The target is a phage tail assembly protein from Rhizobium, possibly a single domain of it: MTEVVRLTLSKPVTHNEIAYSDLTFREATVGDFMAGDQFKGEISQNVAVLSAISDVPIPAFKKICAADYRRILDATKDILGNA

The starting design is an antibody Fv: VH: QVQLVQSGAEVKKPGSSVKVSCKASGYTFTDYNIHWVRQAPGQGLEWIGYIWIFGGRSEYNQKFKDKATITADESTNTAYMELSSLRSEDTAVYYCARGNGALHYWGQGTLVTVSS VL: DIQMTQSPSTLSASVGDRVTITCSASSSTKTVHWYQQKPGKAPKLLIYTVDKLLSGVPARFSGSGSGTEFTLTISSLQPDDFATYYCHQSYSGLSTFGQGTKVEVK

Predicted complex (target, then binder):
């Protein structure tokens, strides 16, 4: 069983009729980080990786408020390996 | 409007292979995963695997790791599942479905019949 | 791998009955979804993430649960609700379905 980080958004987001509020992130692999290499900019790269290791598609992730995004980064930093 | 349209029914002999297609429309193809799920006659749903189209990586149920190969072609917005070394117990309806967690949109299903 | 055990396998009920279907996960999860399937049709998503009702699904359907135990409830069964129901656990795309519960006319 891989390491899991769980986080509840303070402001749930809805995309394509699916609401996202309780998120689960697995440990990232090098392959997940390579998905981020297709983007310029730290935020876009992080979102690609975080989407790859969760059930949250990129367009839904883009709707997450900045405060919750910061909470996600803080909660996932150990499983991302300070990427 | 999101649609997943699958290729037509196939009749195959044991030992052969089959490639089922799933053409997506109505959304940005790389934004979501495509899953494959089978259902043998009178049986329940069985998850085969998925492709993370954005990252080009497929993951499989361990049961199907040596049976199924899941790919996608971004230029045609089409996902594929190839089944090898077909046996009679592989007779089933095969569905593609879009989702990163819950599977909201499903194809119409493709019946694959394996008989000698 | 998380295994999902669904019960009962078959449930006989009448229109107006309250129907409850349970699903047990082999380990704790929050990402359980419920589907309805009628013969010859693809499954239809009803409830996602334990208790969230998909738009367009009748309010008589509800989901609940936590940890390893999850339920789908139909508060007053309608003729359109005779079908097979599946629970589904997801984890970063990886998936497991329960074996299904057929709800049939008593």

Numbering runs sequentially along each chain. All structures and binding effects here are predicted by computer, and none is an experimental result.

VH Trp52 and Phe54 lie against the target's helices around Ala35, while VH Arg57 pairs with target Asp32. VH Asn100 and VL Ser90 and Ser92 gather around target Asp55, in a loop. VL Tyr48 and Tyr91 rest on the target's strands. Each trial is compared with the best design so far, the incumbent.

## Trial 1

Q: What does VH p.Arg57Tyr + VL p.Ser55Tyr do?

A: It gives a poorer predicted binder, with no reliable pose. In CDR-H2, Arg57 forms a salt bridge with target Asp32, though it also sits near the like-charged target Arg26. In CDR-L2, Ser55 only grazes target Glu17. Tyrosine cannot keep the salt bridge, but either swap could be responsible.

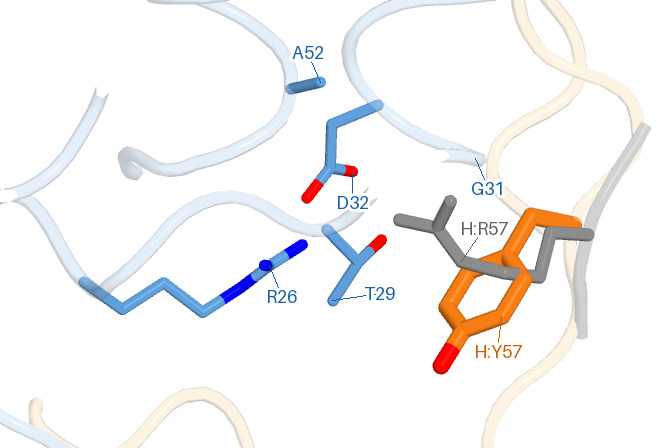
VH p.Arg57Tyr, laid onto the earlier design's pose near target Arg26 and Asp32, with the old side chain gray, the new one orange and target residues blue. In every panel, a dashed line is a polar contact in that particular model; only those that persist from model to model count as bonds in the text.

## Trial 2

Q: How does VH p.His104Arg + VL p.Ser55Phe fare?

A: The variant is a poorer predicted binder. His104, in CDR-H3, rests against target Glu17, which Ser55 also brushes. Arginine could in principle pair with that acid, but no dependable pose emerges. Two larger side chains may crowd this loop.

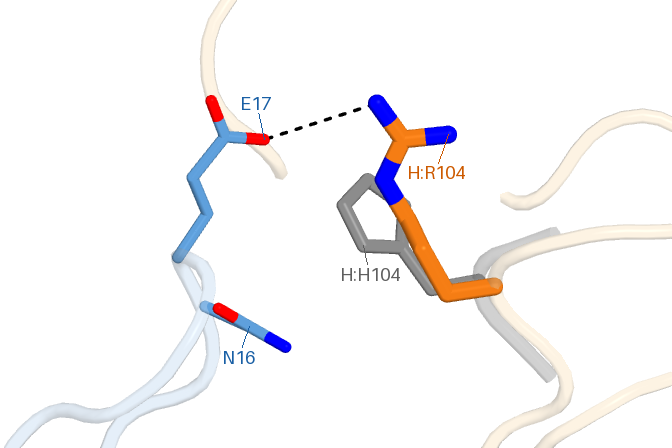
VH p.His104Arg beside target Asn16 and Glu17.

## Trial 3

Q: What happens with VH p.Arg57Asn?

A: This is a poorer predicted binder, and its placement is uncertain. Asparagine is short and neutral, so it removes both the repulsion from target Arg26 and the attraction to target Asp32. The attraction seems to matter more.

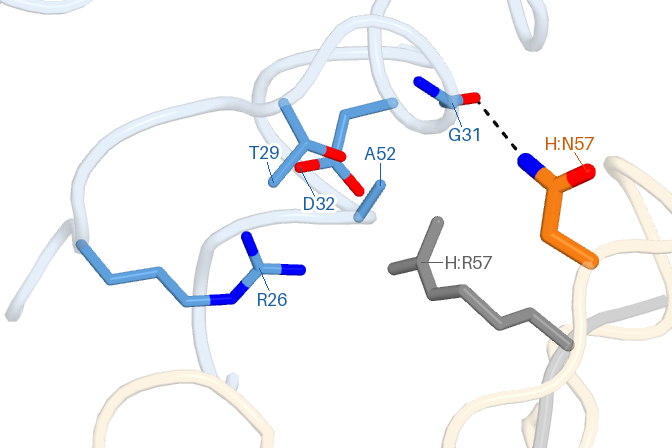
VH p.Arg57Asn near target Arg26 and Asp32.

## Trial 4

Q: What comes of VL p.Ser55Ile?

A: A poorer predicted binder results, without a trustworthy pose. Serine's faint contact with target Glu17 explains little. Isoleucine, like the aromatic residues tried here in pairs, is bulkier and more hydrophobic, which may suit a charged neighbor badly.

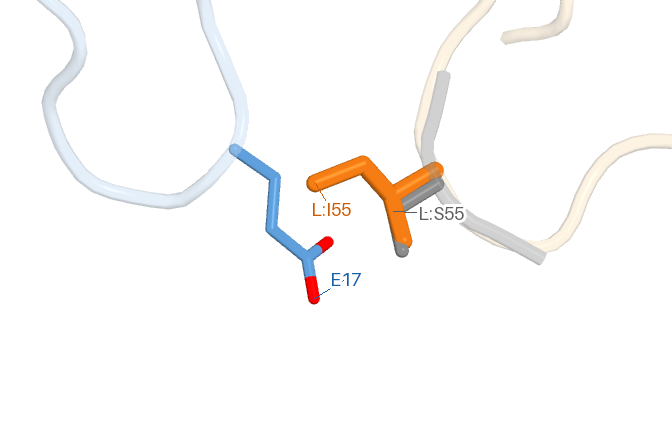
VL p.Ser55Ile beside target Glu17.

## Trial 5

Q: What is the effect of VL p.Thr31Ile?

A: It makes a poorer predicted binder that cannot be placed with confidence. Thr31, in CDR-L1, lies just within reach of target Asp55. Trading a hydroxyl for hydrocarbon beside a carboxylate may be costly, though so light a contact cannot establish the cause.

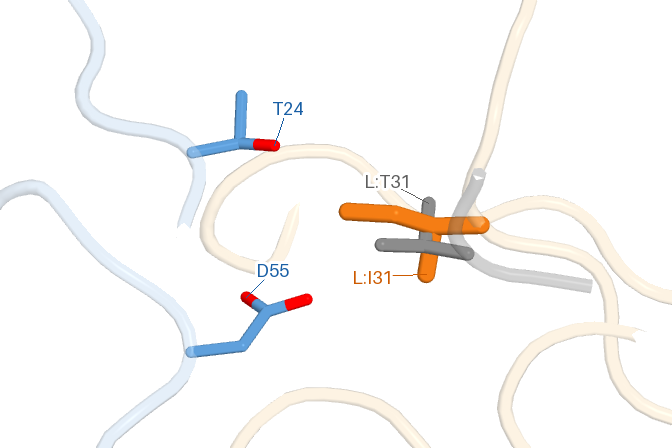
VL p.Thr31Ile near target Thr24 and Asp55.

## Trial 6

Q: Where does VL p.Leu54Pro lead?

A: To a poorer predicted binder with an unresolved pose. Leu54, in CDR-L2, leans on target Glu17. Proline has less reach and restricts the backbone, so it may lose that contact or distort the loop.

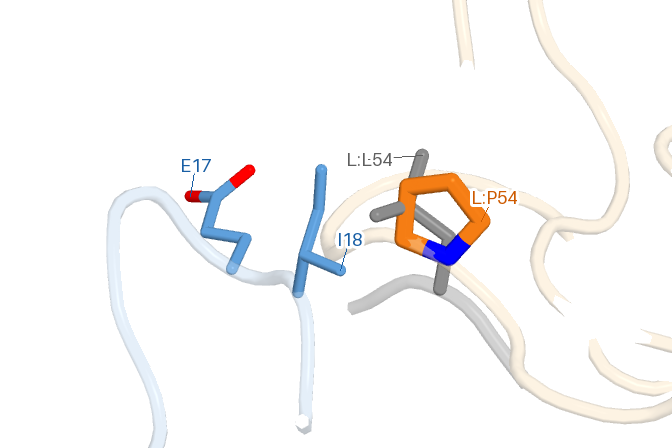
VL p.Leu54Pro beside target Glu17 and Ile18.

## Trial 7

Q: What about VH p.Trp52Val + VH p.Arg57Tyr?

A: The pair yields a poorer predicted binder, with no convincing pose. The broad ring of Trp52, in CDR-H2, covers target Ala35 and Ala52, and valine is probably too small to do so. The salt bridge to target Asp32 is also forfeited, so the cost of valine alone is unknown. The starting design remains the incumbent.

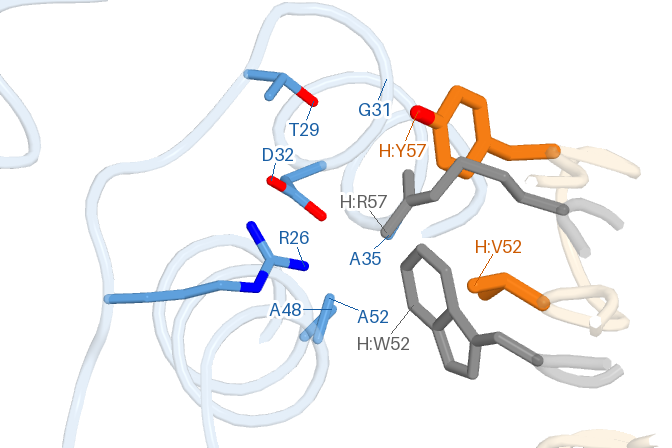
VH p.Trp52Val + VH p.Arg57Tyr near target Asp32, Ala35 and Ala52.

## Trial 8

Q: How does VH p.Phe54Leu + VL p.Ser92Ala turn out?

A: It is a far better predicted binder and becomes the incumbent. In CDR-H2, Phe54 touches target Ala35, Phe39, Ala48 and Ile58. Leucine keeps only Phe39 of these but adds a backbone hydrogen bond to target Gln38. VH Trp52 gains packing on target Asp32.

In CDR-L3, Ser92 hydrogen-bonds to target Arg26. Alanine bonds to it through the backbone instead, keeps the backbone bond to target Asp55 and extends its packing to target Ile53. Smaller side chains may let the loops settle closer, but neither swap is tested alone.

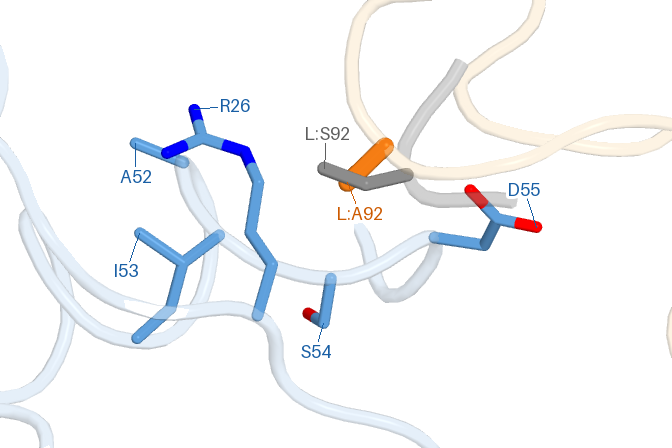
VL p.Ser92Ala among target Arg26, Ile53, Ser54 and Asp55.

## Trial 9

Q: What follows from VH p.Asp31Ser + VL p.Ser28Tyr?

A: The outcome is a far poorer predicted binder, lacking a credible pose. Asp31, in CDR-H1, sits against target Pro59, while Ser28, in CDR-L1, skims target Arg6. These modest contacts do not account for so large a drop, and the swaps' effects cannot be separated.

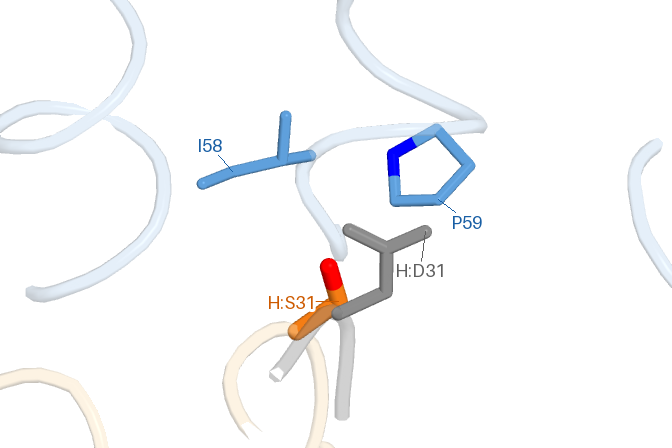
VH p.Asp31Ser beside target Ile58 and Pro59.

## Trial 10

Q: What does VL p.Tyr91Glu bring?

A: It produces a poorer predicted binder. Tyr91, in CDR-L3, packs against target Val4. Glutamate gives this up and forms a salt bridge with target Arg6. A charge pair, which must compete with water, apparently does not repay the lost packing.

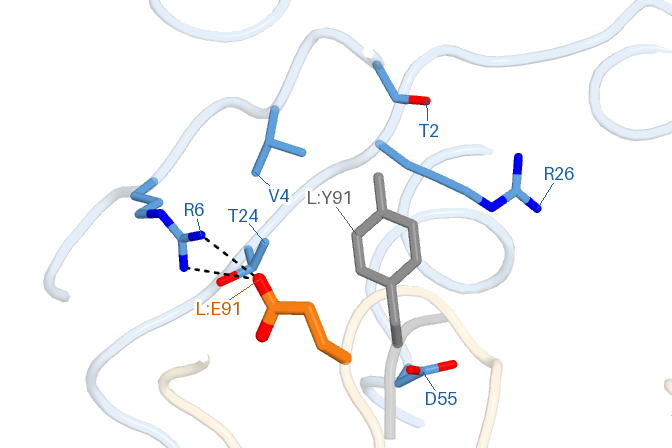
VL p.Tyr91Glu near target Val4 and Arg6.

## Trial 11

Q: And VL p.Tyr91Asp?

A: This variant is a poorer predicted binder. The short aspartate loses target Val4 and finds no lasting partner. VL Lys30 also comes up against target Arg6, bringing positive charges together. Lost packing is the likely cost shared by both acids.

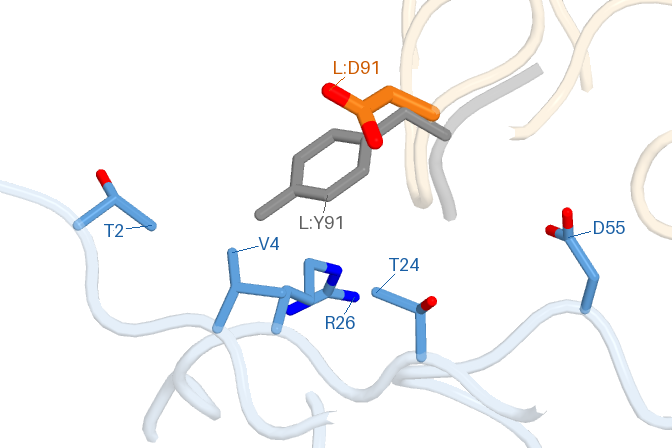
VL p.Tyr91Asp near target Val4, Thr24 and Arg26.

## Trial 12

Q: What changes with VH p.Asn100Gly?

A: The design becomes a far better predicted binder and takes over as incumbent. Asn100, in CDR-H3, rests on target Asp55 and Pro57. Glycine instead uses its backbone to hydrogen-bond with target Tyr20 and Asp55, including a main-chain pairing with Asp55. Removing the side chain probably lets the loop approach more closely.

Elsewhere, VH Asp31 gains a main-chain bond with target Ile58, and VH Asn33 bonds to target Asp55 and the backbone of target Ala52. VH Arg57 is no longer close to target Arg26. These changes seem to outweigh the packing lost by VH Tyr32 on target Pro59 and VH His104 on target Glu17.

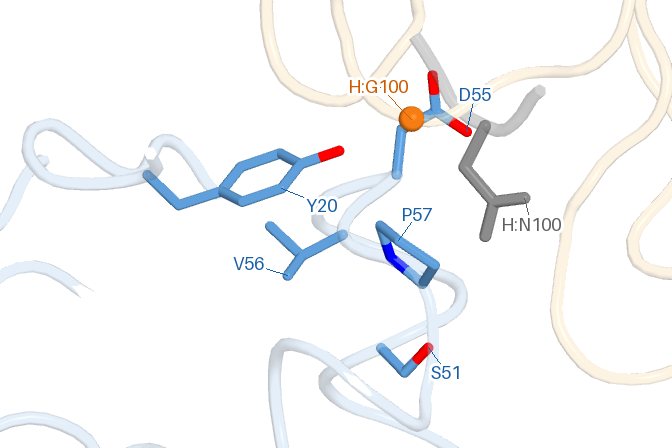
VH p.Asn100Gly near target Tyr20, Asp55 and Pro57.

## Trial 13

Q: How does VH p.Asn33His compare?

A: A better predicted binder emerges and is carried forward. Histidine at this CDR-H1 position keeps asparagine's hydrogen bond to the backbone of target Ala52. It loses the bond to target Asp55 but packs against both residues. The ring may fill the space better, even though VH Trp52 loses touch with target Ala48 and Val49.

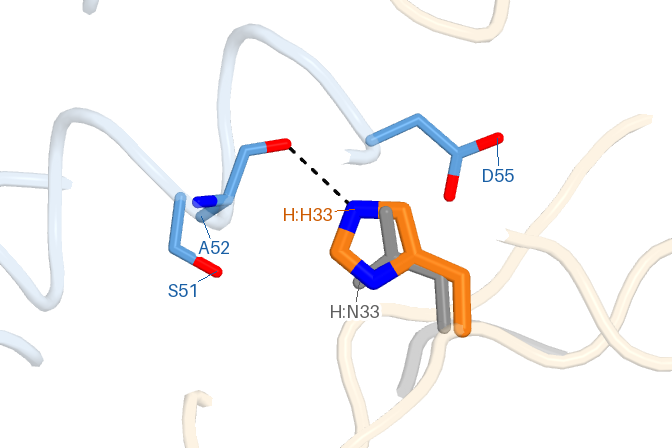
VH p.Asn33His beside target Ala52 and Asp55.

## Trial 14

Q: What is the result of VL p.Tyr91Gln?

A: It is about as good a predicted binder as the incumbent, which stays. Tyr91 now bonds to the backbone of target Thr2 and lies on target Val4 and Arg6. Glutamine packs on target Val4 and Thr24 and hydrogen-bonds to Arg6, while VL Ala92 loses its packing on Thr24. Keeping Val4 covered may be what separates glutamine from the acids, although they were tried on an earlier incumbent.

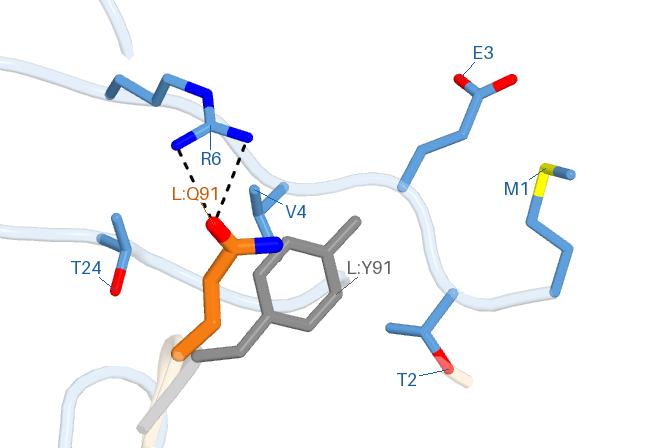
VL p.Tyr91Gln near target Thr2, Val4, Arg6 and Thr24.

## Trial 15

Q: What does VL p.Lys30Arg do?

A: Predicted binding is essentially unchanged, and lysine is retained. Either residue at this CDR-L1 position packs on target Asp22 and forms a salt bridge with it, suggesting that the positive charge is what counts. VL Tyr91 loses its bond to target Thr2, and VL Ala92 its packing on target Thr24, at little apparent cost.

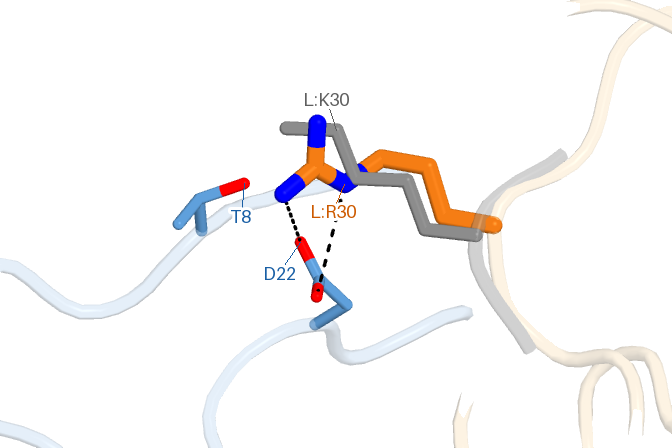
VL p.Lys30Arg near target Thr8 and Asp22.

## The final design

The best design overall is: VH: QVQLVQSGAEVKKPGSSVKVSCKASGYTFTDYHIHWVRQAPGQGLEWIGYIWILGGRSEYNQKFKDKATITADESTNTAYMELSSLRSEDTAVYYCARGGGALHYWGQGTLVTVSS VL: DIQMTQSPSTLSASVGDRVTITCSASSSTKTVHWYQQKPGKAPKLLIYTVDKLLSGVPARFSGSGSGTEFTLTISSLQPDDFATYYCHQSYAGLSTFGQGTKVEVK

It carries VH p.Asn33His + VH p.Phe54Leu + VH p.Asn100Gly + VL p.Ser92Ala. It is a far better predicted binder than the start, with a confidently modelled interface.

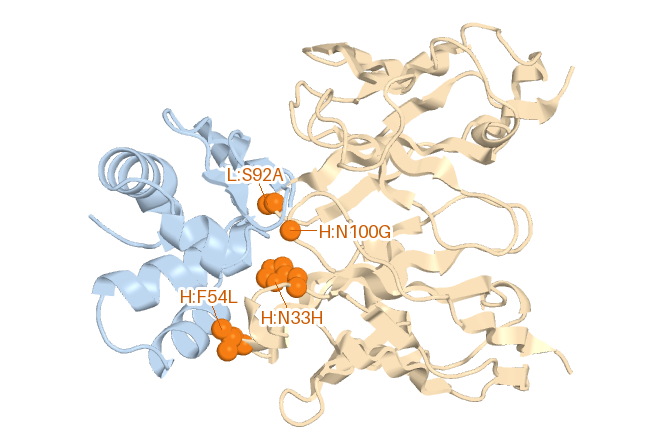
The whole final complex, with the target pale blue, the binder pale orange and the side chains that differ from the start as orange spheres.

## What the target wants

The predictions favor a close approach to target Asp55. Glycine at VH 100 lets the backbone bond there, alongside VH Gly101 and His35, while His33 adds a polar ring against target Ala52. On the target's helical face, the favored design keeps the broad VH Trp52. It also combines leucine at VH 54, against target Phe39, with alanine at VL 92, against target Arg26, a benefit shown only for the pair.

Charges are matched in the final model: VH Arg57 with target Asp32, VH Glu59 with target Arg26, and lysine at VL 30, where arginine serves about equally, with target Asp22. Along the strands, VL Tyr48 holds target Ile18 and Ala19, and VL 91 does best with a neutral side chain that reaches target Val4, such as tyrosine or glutamine.

The predictions disfavor acids at VL 91, giving up the arginine at VH 57, proline at VL 54, and larger hydrophobic residues at VL 31 and 55, beside the target's acidic side chains.